# Side-chain replacements in a nanobody against a Thalassotalea SH3 domain-containing protein

The target, an SH3 domain-containing protein from Thalassotalea: MNNKIKSMVSLIVASFFFMLSTQASAAEGPQVRVASEFINIHLGPASETPIFYVAEKDEWMVLTNRRTGWFKVQTESGLEGWIAESSLASTLDEEGNPVSYNPSLVKNFITNLSK

The starting nanobody, numbered sequentially along its chain: QVQLVESGGGPVEAGGSLRLSCAASGRTSSIYGMAWFRQAPGKEREFLSVLKWDDGSTSIADSVKGRFTMSRDPAKITVYLQMNGLKPEDTAVYYCAAFSERRTSSGKTRIVKQDWGQGTQVTVSS

The two are predicted to dock like this:
Amino acid sequence: MNNKIKSMVSLIVASFFFMLSTQASAAEGPQVRVASEFINIHLGPASETPIFYVAEKDEWMVLTNRRTGWFKVQTESGLEGWIAESSLASTLDEEGNPVSYNPSLVKNFITNLSK
Amino acid sequence: QVQLVESGGGPVEAGGSLRLSCAASGRTSSIYGMAWFRQAPGKEREFLSVLKWDDGSTSIADSVKGRFTMSRDPAKITVYLQMNGLKPEDTAVYYCAAFSERRTSSGKTRIVKQDWGQGTQVTVSS
């Protein structure tokens, strides 16, 4: 079970580095925060796929992959799904600025995926 | 926590059929949906089908529409994937997922989880 994670919470510095180590393989893209009331998260990168998660305002998610017109995301709880590319207009970056005002953030992410 | 156990995979000849099962146990009362995904070697996990738990309605990915059907046992927390007309390109590990939502006693914090099974191998020979 996750008792090792709980024991590391007693050392705040160790918990911080453990969290970074835990996310290295799964959550390396830019972090965005929902600015609208919600963003629908689809099970696949197509509009006909079901919406099965709803990210609420102020919820954080990480961009983890891309398909034409779609971004794969992972929520803080570890849920994975897809948002329409247009939904990024309803998000803020880590500095609180609309992600749409920082096109290099998304461009750099896409470039790193093709590496 | 929700535990998921897939079964029913194995080798099958092209054109054949298989029925996969996924039984959920543990903290199942907050499950609102269950889904099937697959992952072929070197490929990203692909959505196949989802079932909404409240009314039993399903949605099927276009890539397998007409060949795959999802259903449930209404007396259990168990879902099935009926796979007909199997092709070599259907060769993959098939995963079941369960989606849960609950709120804390204060109502302020929403807890949403996606739990996965360990997968069952399907190998379609030509």
């Amino acid at each position: 079970m996750n008792n090792k994670i709980k024991s590391m919470v007693s050392l705040i510095v160790a918990s911080f580095f453990f969290m970074l180590s835990t996310q290295a393989s799964a959550a390396e893209g830019p972090q965005v925060r929902v600015a609208s009331e919600f963003i629908n998260i689809h099970l696949g990168p197509a509009s006909e796929t079901p919406i099965f998660y709803v990210a609420e305002k102020d919820e954080w998610m990480v961009l983890t992959n891309r398909r034409t017109g779609w971004f794969k995301v992972q929520t803080e709880s570890g849920l994975e799904g897809w948002i329409a590319e247009s939904s990024l207009a309803s998000t803020l970056d880590e500095e609180g600025n609309p992600v749409s005002y920082n096109p290099s953030l998304v461009k750099n992410f896409i470039t790193n995926l093709s590496k | 926590q929700v535990q998921l156990v897939e079964s029913g995979g194995g080798p099958v000849e092209a054109g054949g059929s298989l029925r996969l099962s996924c039984a959920a146990s543990g903290r199942t009362s907050s499950i609102y949906g269950m889904a099937w995904f697959r992952q072929a070697p070197g490929k990203e996990r692909e959505f196949l089908s989802v079932l909404k738990w409240d009314d039993g309605s399903t949605s099927i990915a276009d890539s397998v529409k007409g060949r795959f059907t999802m259903s449930r046992d209404p007396a259990k927390i168990t879902v099935y994937l009926q796979m007909n007309g199997l092709k070599p390109e259907d060769t993959a590990v098939y995963y079941c997922a369960a989606f849960s939502e609950r709120r804390t006693s204060s109502g302020k914090t929403r807890i949403v989880k996606q739990d996965w099974g360990q997968g069952t191998q399907v190998t379609v020979s030509s």

All structures and changes in binding described here are predicted by computation, not measured.

Mutant 1 carries p.Tyr32Phe/p.Gly33Thr/p.Arg103Gly. In the binder's CDR1, Tyr32 packs against target Phe52 and hydrogen-bonds to its backbone, while Gly33 grazes the same residue; Arg103 in CDR3 has no steady partner. The modelled interface deteriorates, and the starting design remains the baseline. No reliable pose emerges. Threonine may crowd the space beside Phe52, but the three effects cannot be separated.

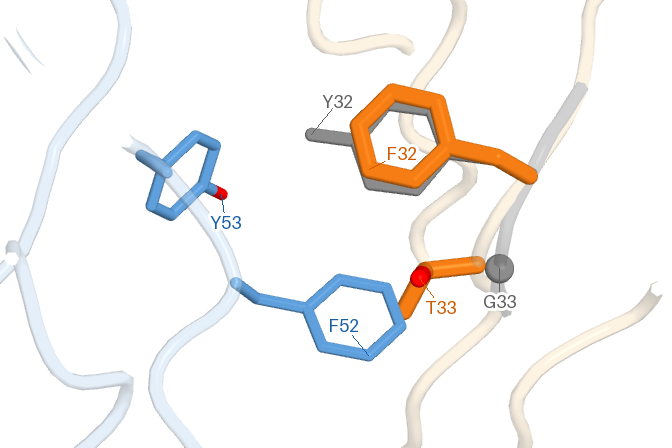
The replacements p.Tyr32Phe/p.Gly33Thr are overlaid on the baseline pose near target Phe52 and Tyr53, with old side chains gray, new ones orange and target residues blue. Here and below, any dashes link polar atoms that lie close in one sampled model; a bond that most other predictions lack is treated as absent in the text.

Mutant 2 is p.Tyr32Trp/p.Phe99Tyr/p.Arg110Glu. Tyr32 sits against target Phe52, and in CDR3 Phe99 covers target Leu43 and Phe52 while Arg110 hydrogen-bonds to the backbone of target Val54. The calculation strongly favors this mutant, which becomes the baseline. The pose shifts: Trp32 only brushes Phe52, Tyr99 keeps both partners, and Glu110 has no steady contact. Binder Ile111 now packs against target Phe52 and Leu79, though binder Gln114 stops packing on Leu79. Framework Glu44 gains packing on target Lys72 but loses its salt bridge to Arg67. The new hydrophobic contacts of Ile111 may explain the gain, which cannot be assigned to one replacement.

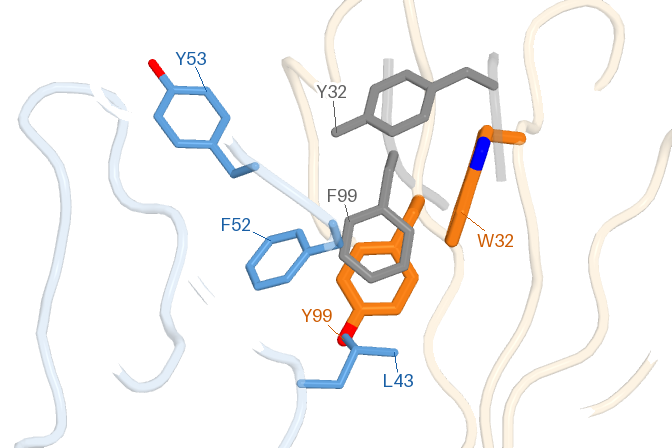
The view shows p.Phe99Tyr/p.Tyr32Trp with target Leu43, Phe52 and Tyr53.

Mutant 3 combines p.Ser59Arg/p.Ile111Leu. Ser59 in CDR2 rests on Pro50 in a target loop, and Ile111 lies against the strand residues Phe52 and Leu79. In silico, the pair underperforms by a wide margin. The binder adopts a different pose, with Arg59 packing on target Ile51 and Phe52 and hydrogen-bonding to the Ile51 backbone, and Leu111 meeting target Pro45 and Arg67. These new contacts apparently do not make up for the arrangement that is lost.

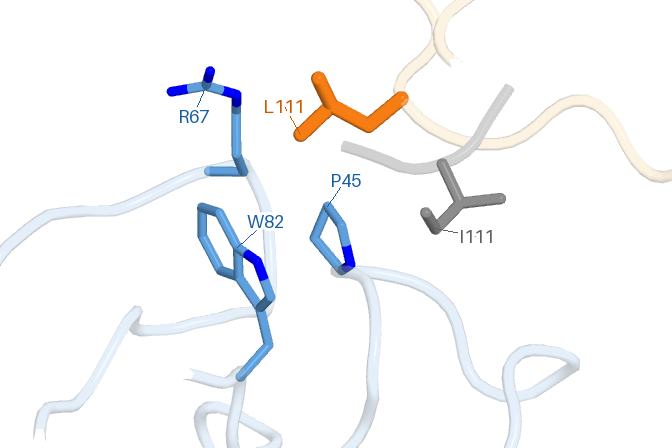
Here p.Ile111Leu appears with target Pro45, Arg67 and Trp82, the old binder laid onto the new pose.

Mutant 4, p.Tyr99Arg/p.Ile111Lys, alters the two CDR3 residues that share target Phe52, with Tyr99 also touching Leu43 and Ile111 also touching Leu79. The modelled interface deteriorates sharply, leaving no trustworthy pose. Both replacements bring charge to a hydrophobic patch, where it would probably shed water without finding a compensating partner.

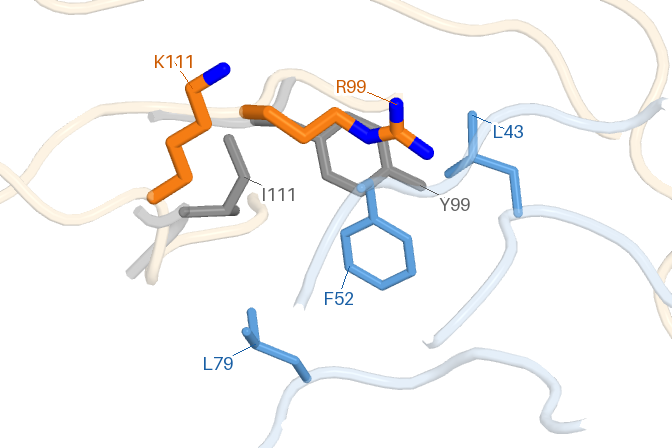
On the baseline pose, p.Tyr99Arg/p.Ile111Lys is drawn beside target Leu43, Phe52 and Leu79.

Mutant 5 introduces p.Ser59Gly/p.Val112Pro. Ser59 contacts target Pro50, and Val112 in CDR3 just reaches target Leu79. This combination is heavily disfavored by the calculation, and its placement is uncertain. Glycine loosens a backbone, whereas proline restricts it and removes an amide hydrogen, so either could disturb a binding loop.

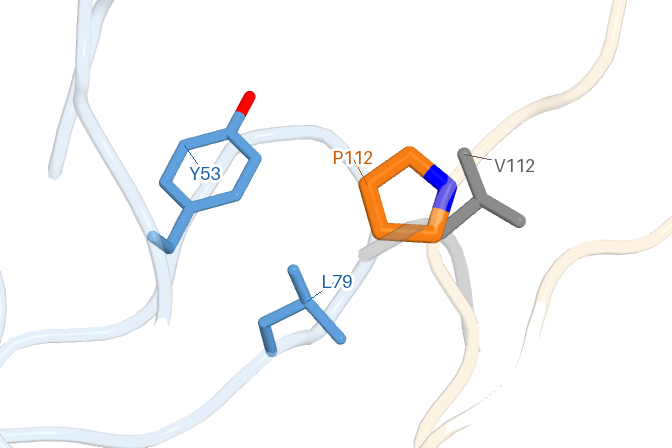
An overlay on the baseline pose shows p.Val112Pro near target Tyr53 and Leu79.

Mutant 6 is p.Lys113Val/p.Gln114Leu. In CDR3, Lys113 skims target Leu79 and Gln114 hydrogen-bonds to the backbone of target Glu80. The mutant underperforms badly in silico and yields no dependable pose. Leucine's side chain cannot hydrogen-bond, so extra hydrophobicity near Leu79 may come at the price of a polar anchor.

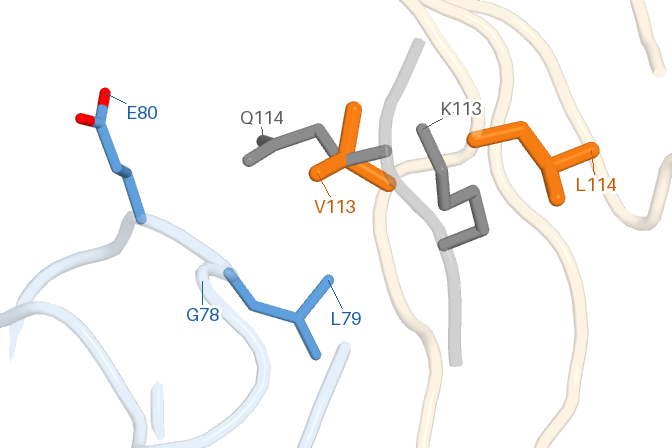
Target Gly78, Leu79 and Glu80 accompany p.Gln114Leu/p.Lys113Val on the baseline pose.

Mutant 7 pairs p.Ser59Asn/p.Tyr99Thr. Ser59 lies on target Pro50, and the Tyr99 ring spans target Leu43 and Phe52. The calculation disfavors the pair strongly and cannot place the binder with confidence. Threonine is probably too short to stand in for the ring, although asparagine may also fit poorly against the proline.

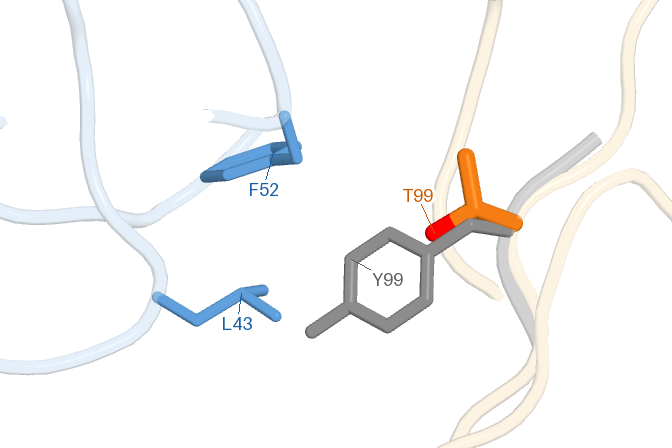
The baseline pose carries p.Tyr99Thr, with target Leu43 and Phe52.

Mutant 8 has p.Ile111Leu/p.Lys113Phe/p.Gln114Leu. Ile111 packs between target Phe52 and Leu79, Lys113 lightly touches Leu79, and Gln114 bonds to the Glu80 backbone. A large deterioration of the modelled interface follows, with no settled pose. Leucine at 111 and at 114 each appeared in an earlier disfavored mutant, suggesting that side-chain shape and hydrogen bonding matter more here than hydrophobicity alone.

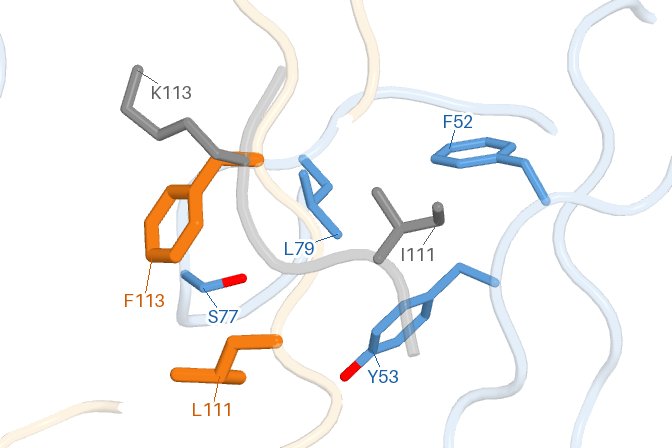
Laid onto the baseline pose, p.Ile111Leu/p.Lys113Phe is seen with target Phe52, Tyr53, Ser77 and Leu79.

Mutant 9 carries p.Tyr99Val/p.Gln114Arg. These positions supply the ring against target Leu43 and Phe52 and the hydrogen bond to target Glu80. It falls far short of the baseline in silico, and the pose is unreliable. Valine is hydrophobic but probably lacks the reach of a ring. Arginine can donate hydrogen bonds, yet may be too long to reproduce glutamine's geometry.

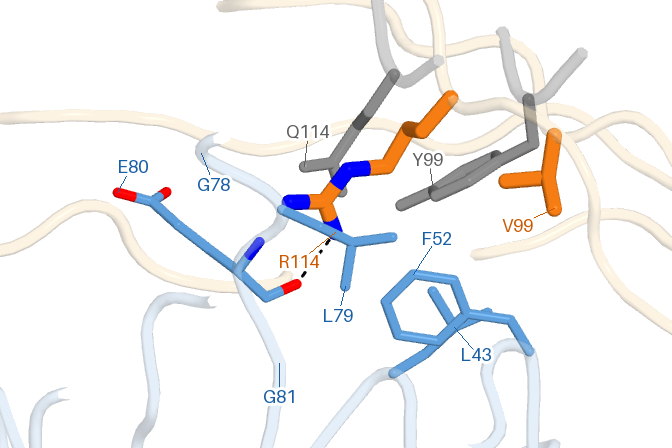
This close-up shows p.Gln114Arg/p.Tyr99Val with target Leu43, Phe52 and Gly78 through Gly81.

Mutant 10 makes p.Val112Ile/p.Gln114Ile. Val112 has marginal contact with target Leu79, while Gln114 holds the backbone of neighbouring Glu80. The result is strongly disfavored by the calculation, with no credible pose. Valine to isoleucine is a modest step, so losing the glutamine amide is the likelier cause, though it is not isolated.

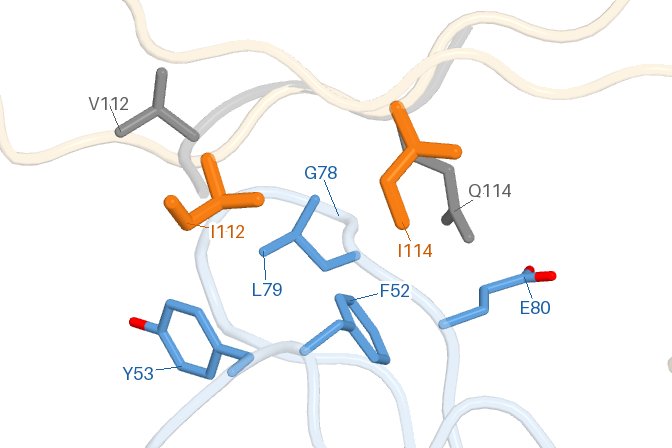
The overlay places p.Val112Ile/p.Gln114Ile on the baseline pose by target Phe52, Tyr53, Leu79 and Glu80.

Mutant 11 is p.Tyr99Phe/p.Val112Tyr. Tyr99 packs against target Leu43 and Phe52, and Val112 sits at the edge of target Leu79. The modelled interface improves, and both replacements enter the baseline. Phe99 keeps the same partners, Tyr112 brushes target Ser77 and Leu79, and binder Gln114 regains its packing on Leu79. That recovered contact may help, and the hydroxyl at 99 appears dispensable. Neither replacement can be credited alone.

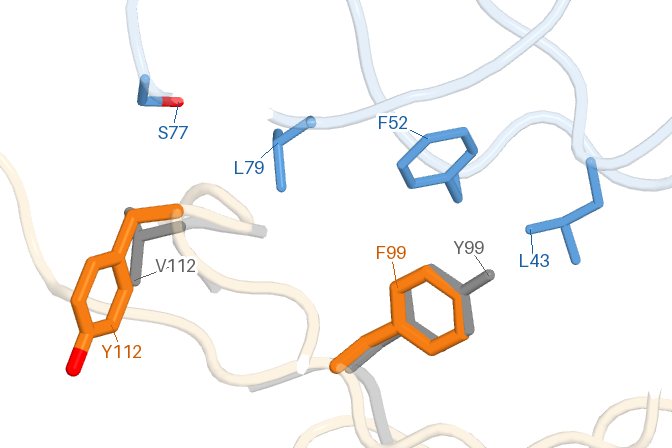
Target Leu43, Phe52, Ser77 and Leu79 are drawn around p.Tyr99Phe/p.Val112Tyr.

Mutant 12 combines p.Ser59Asn/p.Glu110Arg. Ser59 meets target Pro50, and Glu110 now grazes target Tyr53. The calculation strongly disfavors the combination and finds no convincing pose. Asn59 also featured in mutant 7, whereas the starting design accommodated Arg110, so suspicion falls mainly on the asparagine.

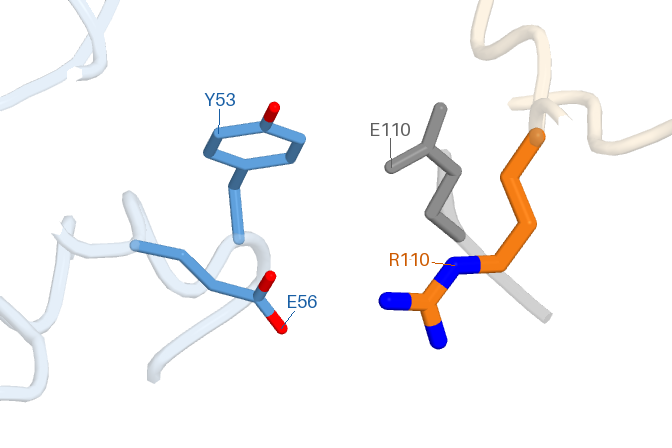
On the baseline pose, p.Glu110Arg is shown near target Tyr53 and Glu56.

Mutant 13 introduces p.Ser59Leu/p.Lys113Val, at the residues that rest on target Pro50 and skim target Leu79, respectively. It underperforms markedly in silico, without a well-defined pose. The site beside Pro50 may suit serine's particular size and polarity, but Val113 has also been in a disfavored mutant and could share responsibility.

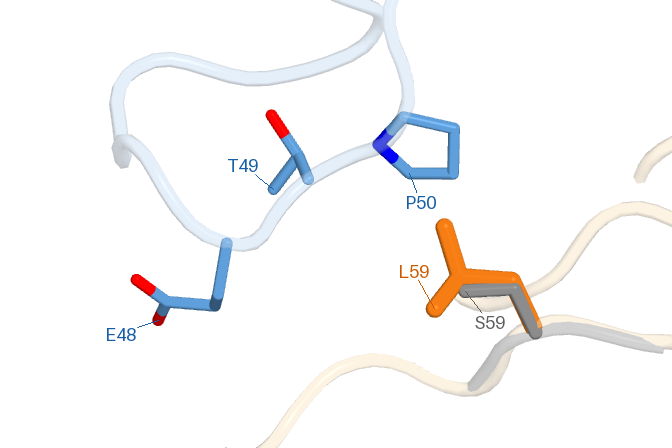
Target Glu48, Thr49 and Pro50 appear with p.Ser59Leu, overlaid on the baseline pose.

Mutant 14 is p.Val50Leu/p.Glu110Tyr/p.Gln114Glu. Val50 in CDR2 packs on target Leu43, Glu110 lightly contacts target Tyr53, and Gln114 packs on target Leu79 while bonding to the Glu80 backbone. The modelled interface deteriorates severely, and no pose can be trusted. Glutamate keeps glutamine's shape but loses its hydrogen-bond donor and brings negative charge near Glu80. Added bulk at 50 or 110 may also contribute.

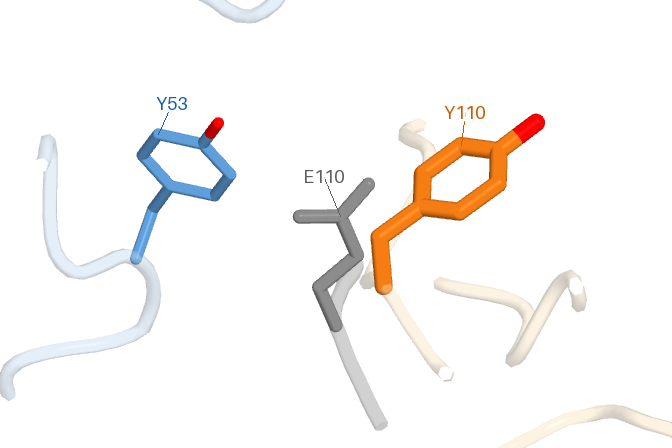
The baseline pose is used to show p.Glu110Tyr beside target Tyr53.

Mutant 15 carries p.Lys108Arg/p.Glu110Arg. In CDR3, Lys108 forms a salt bridge with target Glu56, and Glu110 makes only glancing contact with target Tyr53. This mutant outperforms the baseline in silico and replaces it. Arg108 retains the salt bridge. Arg110 packs on Tyr53 and Glu56, hydrogen-bonds to Tyr53 and the Val54 backbone, and forms salt bridges with target Glu56 and Glu59. Positive charge plausibly suits this acidic patch, although the two replacements are not separated. The result also strengthens the case against Asn59 in mutant 12.

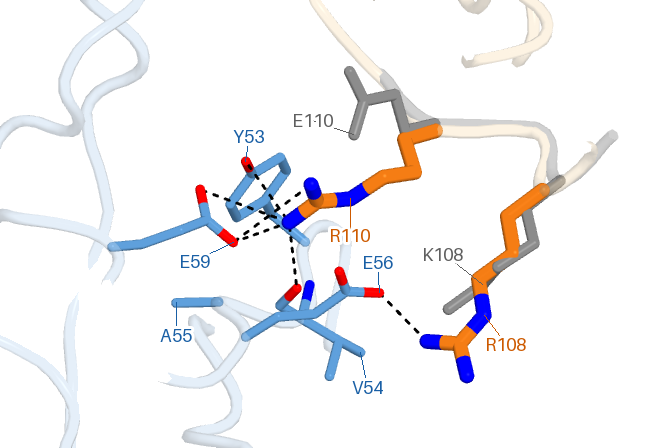
The replacements p.Glu110Arg/p.Lys108Arg are shown with target Tyr53, Val54, Ala55, Glu56 and Glu59.

The best design overall is mutant 15: QVQLVESGGGPVEAGGSLRLSCAASGRTSSIWGMAWFRQAPGKEREFLSVLKWDDGSTSIADSVKGRFTMSRDPAKITVYLQMNGLKPEDTAVYYCAAFSERRTSSGRTRIYKQDWGQGTQVTVSS

It has a confidently predicted interface and far outperforms the starting design in silico. Because positions 99 and 110 return to their original residues, the net change is p.Tyr32Trp/p.Lys108Arg/p.Val112Tyr.

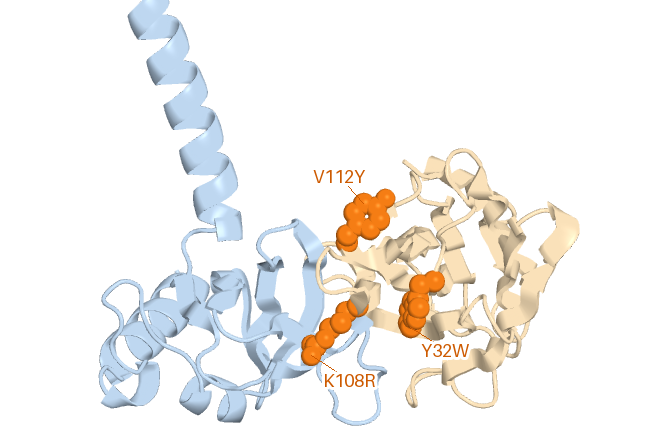
The whole final complex has the target in pale blue, the binder in pale orange and the side chains that differ from the start as orange spheres.

For this target, the predictions favor covering the hydrophobic patch of Leu43, Phe52 and Leu79 with an aromatic ring at binder position 99 and isoleucine at 111, supported by Trp32, Phe47 and Val50. They favor arginines at 108 and 110 facing target Glu56, with Arg110 also reaching Glu59. Binder Gln114 is best kept for the target's Glu80 backbone, and Ser59 for its Pro50. Tyrosine is accepted at 112, though it makes little contact. Framework Glu44, never varied, supplies a hydrogen bond to target Asn65 and a salt bridge to Lys72; framework Asp62 remains near the like-charged target Glu48.

The calculation disfavors mutants with small or charged side chains at 99, leucine or lysine at 111, proline at 112, or any of the replacements tried at 59, 113 and 114. Since every mutant changes several residues, these preferences are inferences from recurring patterns, and the warnings that rest on a single mutant are the least certain.